The target is Mediator of RNA polymerase II transcription subunit 31 from Dothideomycetes, a class of fungi. Its site is mostly helical, with leucines and aromatic rings lying among charged and polar side chains.

Target sequence: MADNSSNQQSEPEVPVTQKPEPKYGSKDPSQGSTRFELELEFVQCLGNGWYLNHLAGQKLLEKPDFVRYIDYLQYWKQPEYACYLSYPGPSLKALELLQQEKFRQDILKPDVLESFVTQMANAGKE

Starting binder, a nanobody numbered sequentially along its chain: EVQLVESGGGLVQAGGSLRLSCAASGFTSRAAIMTWYRQAPGKEREWVAAILIFGLIVYADSVKGRFTISRDNSKNTVYLQMNSLKPEDTAVYYCNVFRMSSSGQLEDYWGQGTQVTVSS

The predicted pose of the binder on its target:
């Protein structure tokens, strides 16, 4: 049983003749590699509590556009995207918590921030 | 190394307009938060407007409706269009980049500032 590493993609996304707007970013330059790289970087920043605290201080976490963007970024939970995360534990947990209005409000509180930073440091070790 | 160069400041009469530019170099990521701050003499530095990825934009209440932040993706440059200027807008305007490096370090870079003076 040799060959799970052959990496035969059973159904890669087939390009259409028109260039539709891609659903998500991709490492393929023709499929939005710039967006892929930007979103990868941003999703990894979200696992850092001090970064989130900075966004909260600029009132970004409360904006409806930000909330919709976080919903869109949930696609990083899919295995074909999560595999690119250097620290999937912190990044994915942050994406989950940011869907909750109470968390977005509470991350400005020093005790919540400290708890989050500690929790993410522990999650990064796994 | 990230470097920021502000330009476009000057002397203008109340009601006038100016456009500030912040040219950034030394990074290729748009995940950075680019922010305009200002500081009047004897006052604390004040946050003005920020732009994040995909055009997520926030303004301070004092400038909302009068100032517009925008980004030229091809030049890694951020602009602040300032309309209906008031004497209280007089300040040195600073461009700021807040980012996380590939090593996970939080980085905070500032330009030299550009003076805006609004006369009554």
């Amino acid at each position: 049983m040799a060959d799970n590493s052959s990496n035969q993609q059973s159904e890669p996304e087939v390009p259409v003749t028109q260039k539709p707007e891609p659903k998500y970013g991709s490492k393929d330059p023709s499929q939005g590699s710039t967006r892929f790289e930007l979103e990868l970087e941003f999703v990894q920043c979200l696992g850092n509590g001090w970064y989130l605290n900075h966004l909260a201080g600029q009132k970004l976490l409360e904006k409806p556009d930000f909330v919709r963007y976080i919903d869109y970024l949930q696609y990083w939970k899919q295995p074909e995207y999560a595999c690119y995360l250097s620290y999937p534990g912190p990044s994915l947990k942050a994406l989950e918590l940011l869907q909750q209005e109470k968390f977005r409000q509470d991350i400005l509180k020093p005790d919540v921030l400290e708890s989050f930073v500690t929790q993410m440091a522990n999650a990064g070790k796994e | 190394e990230v470097q920021l160069v502000e330009s476009g400041g000057g002397l203008v009469q109340a009601g006038g307009s100016l456009r500030l530019s912040c040219a950034a170099s030394g990074f290729t990521s748009r995940a950075a938060i680019m922010t305009w701050y200002r500081q009047a003499p004897g006052k604390e530095r004040e946050w003005v407007a920020a732009i994040l990825i995909f055009g997520l934009i926030v303004y301070a209440d004092s400038v909302k409706g009068r100032f517009t932040i925008s980004r030229d993706n091809s030049k890694n440059t951020v602009y602040l269009q300032m309309n209906s200027l008031k004497p209280e807008d007089t300040a040195v305007y600073y461009c700021n980049v807040f980012r996380m490096s590939s090593s996970g370090q939080l980085e905070d870079y500032w330009g030299q500032g550009t003076q805006v003076t609004v006369s009554s």

At the outset, the binder's CDR1 loop meets target Glu41, Phe42 and Leu55. CDR2 covers target Leu38, Phe42, Leu60 and Tyr69, while CDR3 lies against target Trp50, Tyr51 and His54. All structures and effects here come from comparing computer predictions, not from measurement. Each mutant is made from, and judged against, the best design so far, called the baseline.

## Mutant 1: Phe54Ile

Phe54Ile leaves predicted affinity about level, so the baseline stays. In CDR2, isoleucine retains the ring's contacts with target Leu38, Glu39 and Tyr69 but gives up Arg35. An aromatic ring seems dispensable here.

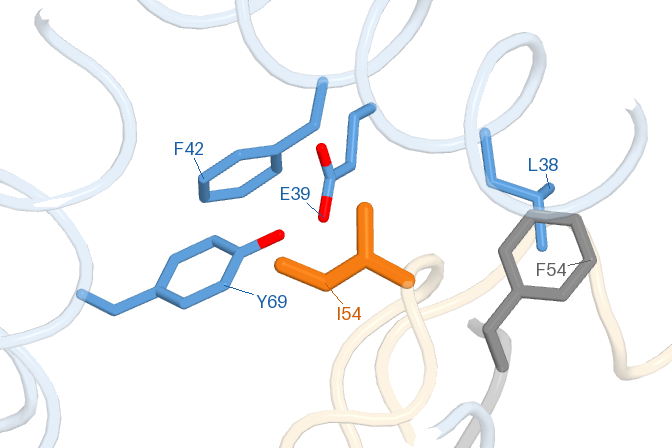
Phe54Ile near target Leu38, Glu39 and Tyr69, with the old side chain in gray overlaid on the new pose, the new one in orange and target residues in blue. In every panel, a dashed line is a polar contact in that particular model; some don't hold up in repeat predictions, and the text doesn't count them.

## Mutant 2: Phe98Ile + Leu106Val

With Phe98Ile + Leu106Val, computed binding goes down sharply. In CDR3, Phe98 normally rests on target Tyr51 and His54, and binder Leu106 on target Trp50 and Tyr51. The mutant cannot be placed reliably, so poorer coverage of this aromatic patch is only a possible reason.

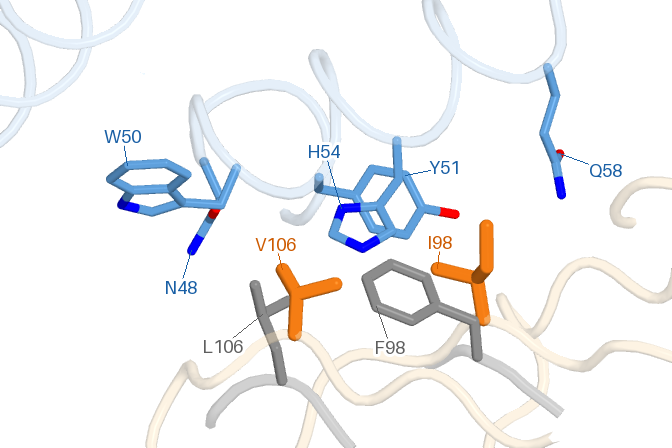
Phe98Ile + Leu106Val with target Trp50, Tyr51 and His54.

## Mutant 3: Leu52Ile + Gly55Tyr

Leu52Ile + Gly55Tyr is predicted to boost binding, and both CDR2 swaps enter the baseline. Ile52 keeps target Phe42 and adds Leu60. Binder Tyr55 reaches target Arg35 and Leu38, where glycine had no lasting contact. Extra buried surface may explain the gain, although the binder also moves and its Ala31 loses a backbone hydrogen bond to target Tyr51.

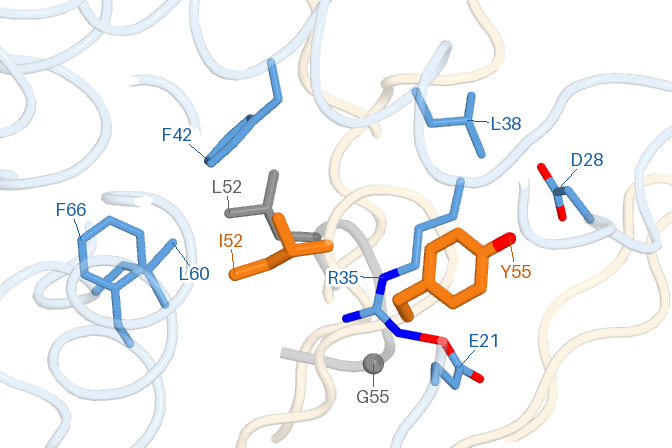
Leu52Ile + Gly55Tyr with target Arg35, Leu38, Phe42 and Leu60.

## Mutant 4: Ile52Glu

Ile52Glu makes predicted affinity fall steeply. Glutamate still meets target Phe42 but loses Leu60, and the binder repositions. Stripping water from a charged group to set it among nonpolar side chains is probably costly.

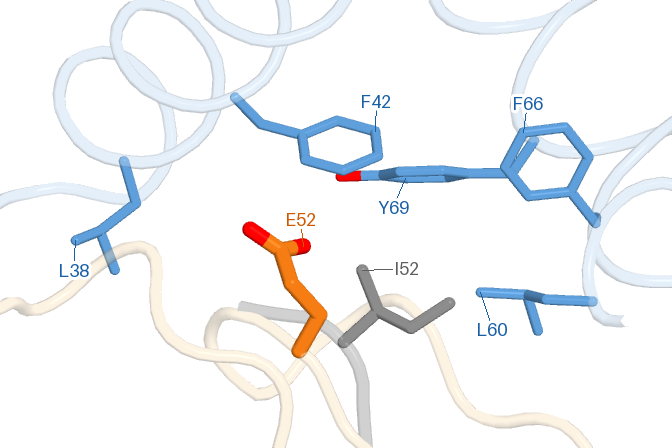
Ile52Glu among target Phe42, Leu60 and Phe66.

## Mutant 5: Ile57Tyr + Val58Arg

Ile57Tyr + Val58Arg is computed to be strongly unfavorable. In the baseline's CDR2, Ile57 only grazes target Asp65, while binder Val58 lies against target Lys63 and Asp65. No trustworthy complex emerges for the mutant. Crowding, or repulsion between arginine and the lysine, is conceivable, but neither swap can be singled out.

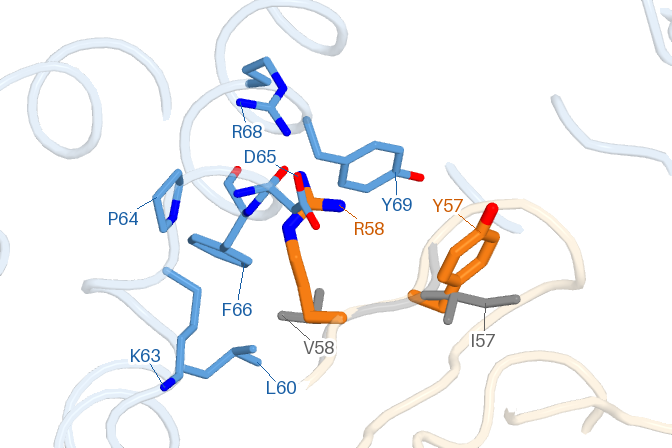
Ile57Tyr + Val58Arg overlaid on the baseline pose, near target Lys63 and Asp65.

## Mutant 6: Ile33Val

The predicted effect of Ile33Val is negative. In CDR1, isoleucine sits against target Leu55, whereas valine, a carbon shorter, merely brushes Tyr51, Leu55, Gln58 and Leu60. Binder Phe98 also loses target Leu55, suggesting that the fit loosens around that leucine.

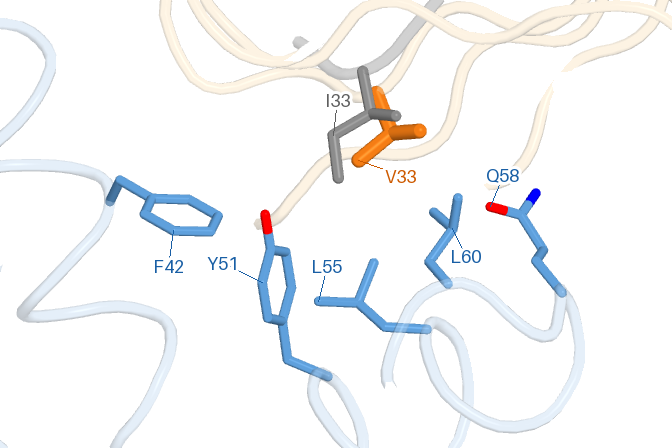
Ile33Val facing target Tyr51, Leu55, Gln58 and Leu60.

## Mutant 7: Val58Tyr

Val58Tyr is predicted to diminish binding. Tyrosine keeps target Lys63 and Asp65 and adds Leu60, but the binder resettles, parting its Phe98 from target Leu55 and its Met100 from target Tyr51. Losses elsewhere may outweigh what the larger side chain gains.

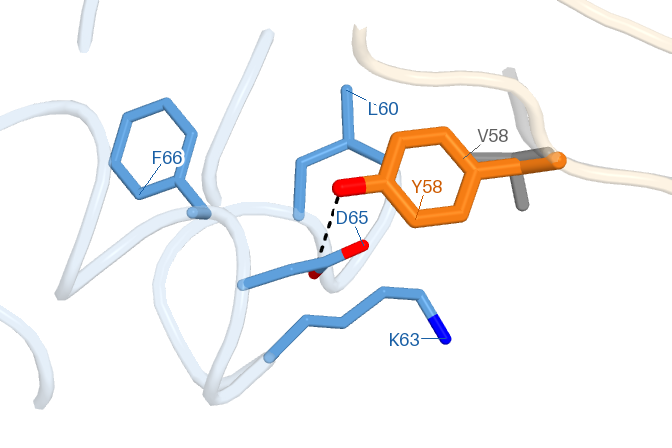
Val58Tyr near target Leu60, Lys63 and Asp65, with the old binder overlaid on the new pose.

## Mutant 8: Tyr55Gly

With Tyr55Gly, predicted affinity falls. Restoring glycine removes this position's contacts with target Arg35 and Leu38, and the binder moves. Its Phe54 picks up target Arg35, apparently without making up the loss. Because Ile52 stays in the binder, this reversal isolates a contribution from Tyr55.

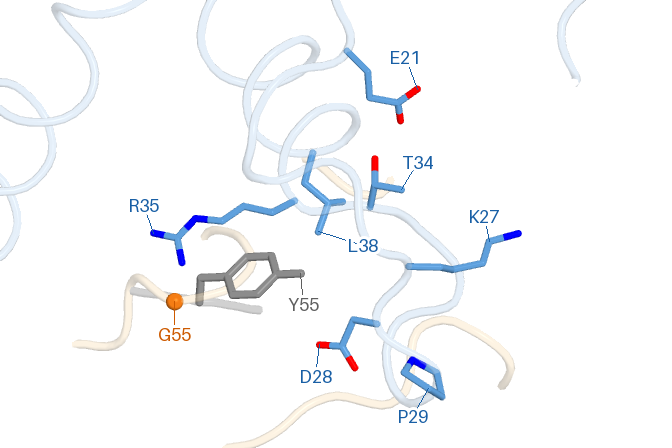
Tyr55Gly beside target Thr34, Arg35 and Leu38.

## Mutant 9: Ser29Ile + Phe98Leu

Ser29Ile + Phe98Leu is computed to be unfavorable. Position 29 in CDR1 has no persistent contact before or after. Binder Leu98 keeps target Tyr51 and His54 but misses Leu55, which the ring reached. That is a plausible cause, though the swaps are not tested separately.

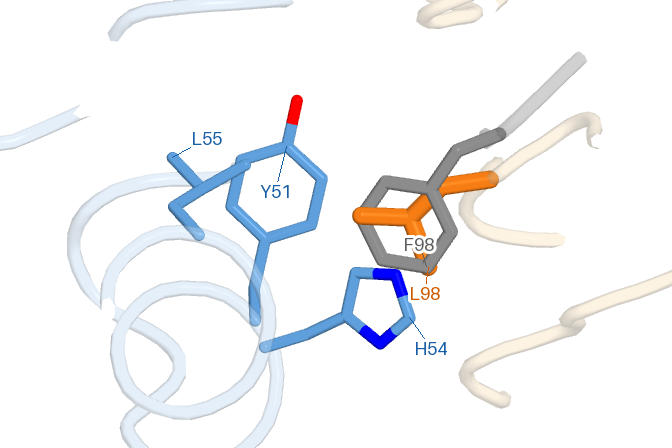
Phe98Leu with target Tyr51, His54 and Leu55.

## Mutant 10: Ser29Asp + Ile52Arg

For Ser29Asp + Ile52Arg, the predicted effect is strongly negative. Binder Ser29 has no stable partner to lose, whereas Ile52 lies against target Phe42 and Leu60. The mutant's placement is too uncertain to read, but the result fits the idea that charge is unwelcome at position 52.

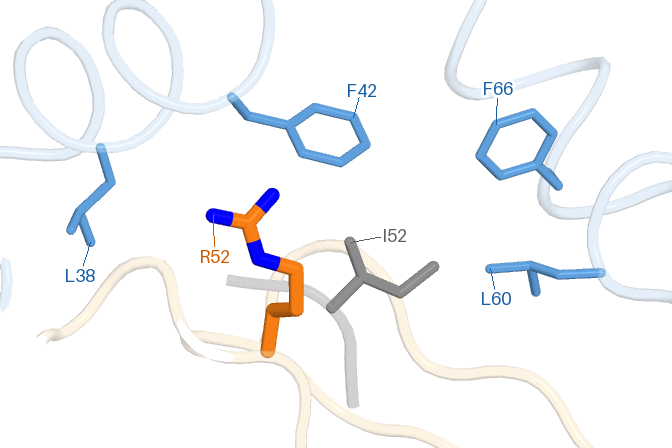
Ile52Arg overlaid on the baseline pose, near target Phe42, Leu60 and Phe66.

## Mutant 11: Arg30Val

Computed binding goes down with Arg30Val. This CDR1 swap trades a hydrogen bond to target Ser33 for packing against Ser33 and Leu38. The binder shifts, gaining contacts through its Ala32 but losing some from Ala31, Phe98 and Met100, so the cost may lie partly in that rearrangement.

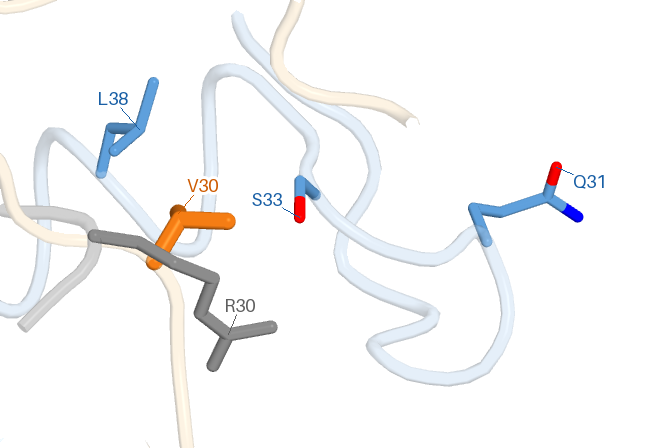
Arg30Val beside target Gln31, Ser33 and Leu38.

## Mutant 12: Leu56Ile

With Leu56Ile, predicted affinity rises, and this CDR2 swap joins Ile52 and Tyr55 in the baseline. Leucine touches target Asp65, Phe66 and Tyr69, while isoleucine keeps only Tyr69. The contacts do not explain the gain.

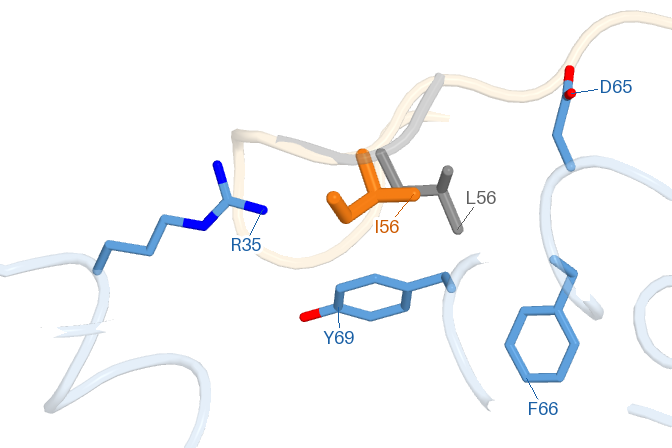
Leu56Ile near target Asp65, Phe66 and Tyr69.

## Mutant 13: Ile56Leu + Leu106Val

Ile56Leu + Leu106Val is predicted to diminish binding greatly. Binder Leu56 regains target Phe66, and binder Val106 still meets target Trp50 and Tyr51, in an altered pose. The loss is larger than the gain being undone at position 56, suggesting that the shorter side chain at 106 carries its own cost.

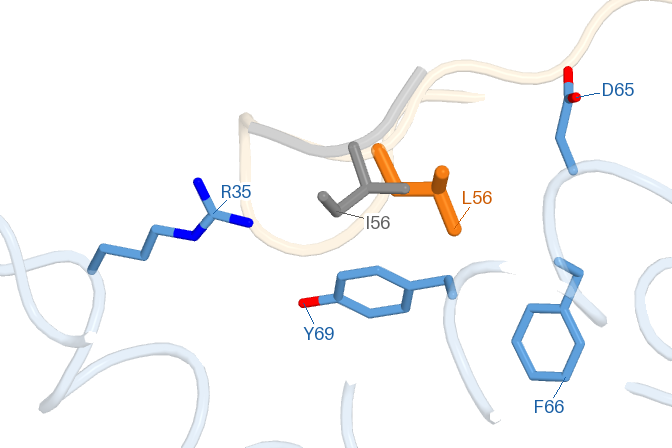
Ile56Leu near target Asp65, Phe66 and Tyr69.

## Mutant 14: Ala31Val

Predicted affinity falls sharply with Ala31Val. In CDR1, alanine nestles against target Glu41 and Phe42, but valine only skims Leu38 and Glu41. The binder is displaced, and its Arg99 takes over the salt bridge that its Arg30 makes to target Glu41 in this baseline. There appears to be little room beyond a methyl group.

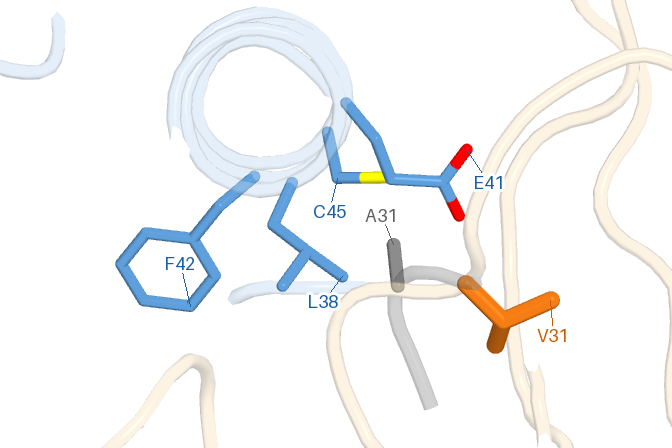
Ala31Val facing target Leu38, Glu41 and Phe42.

## Mutant 15: Tyr55Asp + Met100Leu

Tyr55Asp + Met100Leu is computed to be highly unfavorable. Aspartate exchanges the ring's packing against target Arg35 and Leu38 for a salt bridge to Arg35. In CDR3, leucine retains methionine's contacts with target Cys45, Asn48 and Tyr51. The salt bridge may be a poor substitute for a broad ring, but either swap could be responsible.

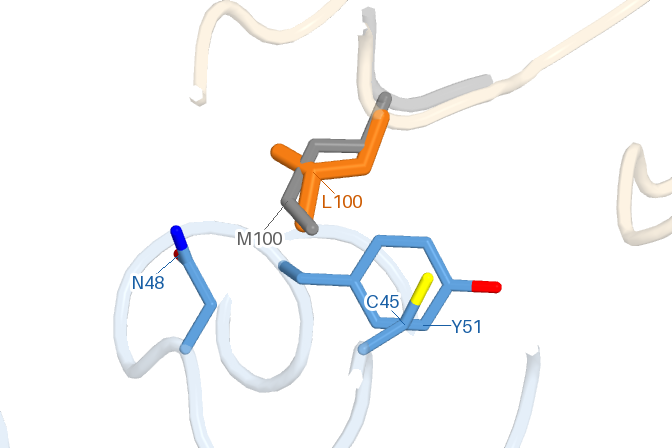
Met100Leu with target Cys45, Asn48 and Tyr51.

## Mutant 16: Ile33Val

Ile33Val, now on the baseline carrying Ile56, has a strongly negative predicted effect. Valine leaves target Leu55 for Phe42, and as the binder moves, its Arg30 and Ala31 lose target Glu41. On both backgrounds, isoleucine's extra reach seems to help seat the binder.

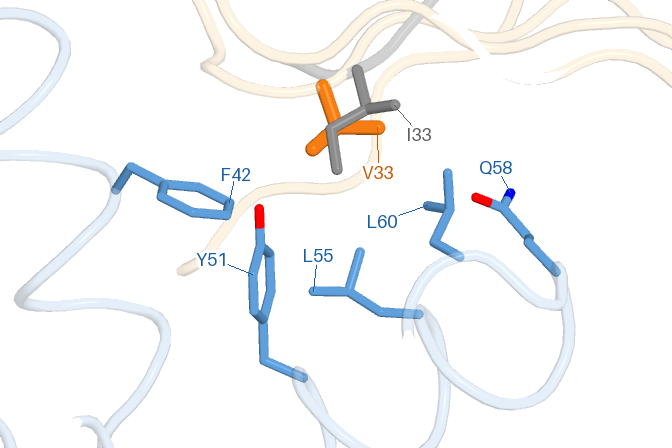
Ile33Val with target Phe42, Tyr51 and Leu55.

## Mutant 17: Ile52Val + Asn96His

With Ile52Val + Asn96His, computed binding goes down steeply. Val52 holds target Phe42 but loses Leu60 and Phe66. Position 96 in CDR3 exchanges a glancing contact with target Gln58 for one with His54, and the hydrogen bond from binder Tyr37 makes the same switch as the pose changes. An underfilled hydrophobic patch is plausible, though histidine may share the blame.

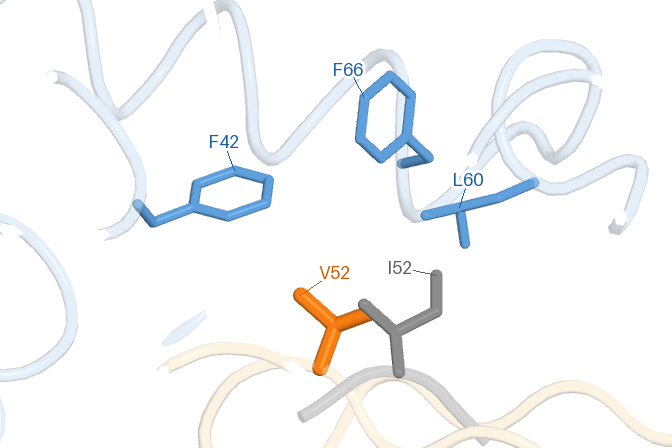
Ile52Val among target Phe42, Leu60 and Phe66.

## Mutant 18: Ala31Val + Val58Tyr

Ala31Val + Val58Tyr is predicted to diminish binding severely. Val31 again loses alanine's close fit against target Glu41 and Phe42, while binder Tyr58 simply keeps valine's contacts with target Leu60 and Lys63. Ala31Val alone causes a large predicted loss, so it could account for much of this one.

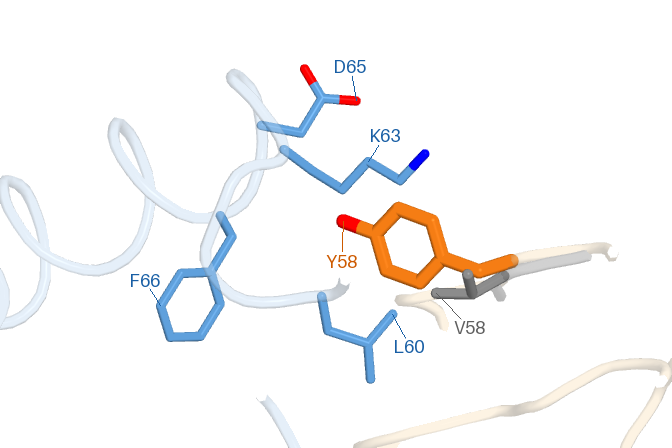
Val58Tyr near target Leu60 and Lys63, with the old binder overlaid on the new pose.

## What the predictions favor

The best design is mutant 12, carrying Leu52Ile + Gly55Tyr + Leu56Ile, with predicted affinity far above that of the start.

Final sequence: EVQLVESGGGLVQAGGSLRLSCAASGFTSRAAIMTWYRQAPGKEREWVAAIIIFYIIVYADSVKGRFTISRDNSKNTVYLQMNSLKPEDTAVYYCNVFRMSSSGQLEDYWGQGTQVTVSS

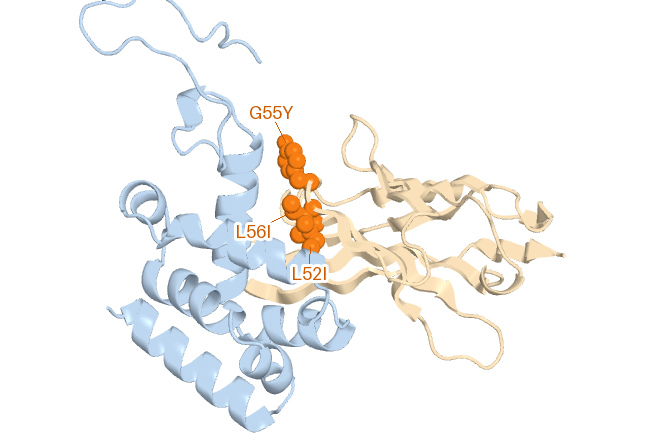
The final complex, with the target pale blue, the binder pale orange and the side chains changed by Leu52Ile + Gly55Tyr + Leu56Ile as orange spheres.

The predictions favor a closely fitted, largely hydrophobic binder surface. In CDR2, that means isoleucine at 52 against target Phe42, Leu60 and Phe66, tyrosine at 55 across target Arg35 and Leu38, isoleucine at 56 beside target Tyr69, and a compact valine at 58. Binder Ile53, never varied, covers target Leu38, Glu39 and Phe42.

In CDR1, they favor arginine at 30 and a small alanine at 31 next to target Glu41, with isoleucine at 33 reaching target Leu55. In CDR3, the large nonpolar Phe98, Met100 and Leu106 surround target Tyr51, although the evidence for them comes from paired swaps.

The predictions argue against charge at binder position 52, added bulk at 31 or 58, removing the ring at 55, and shortening 33 or, less certainly, 52, 98 and 106. Shape appears to matter alongside hydrophobicity, since adding, removing or moving a single methyl group can change computed binding.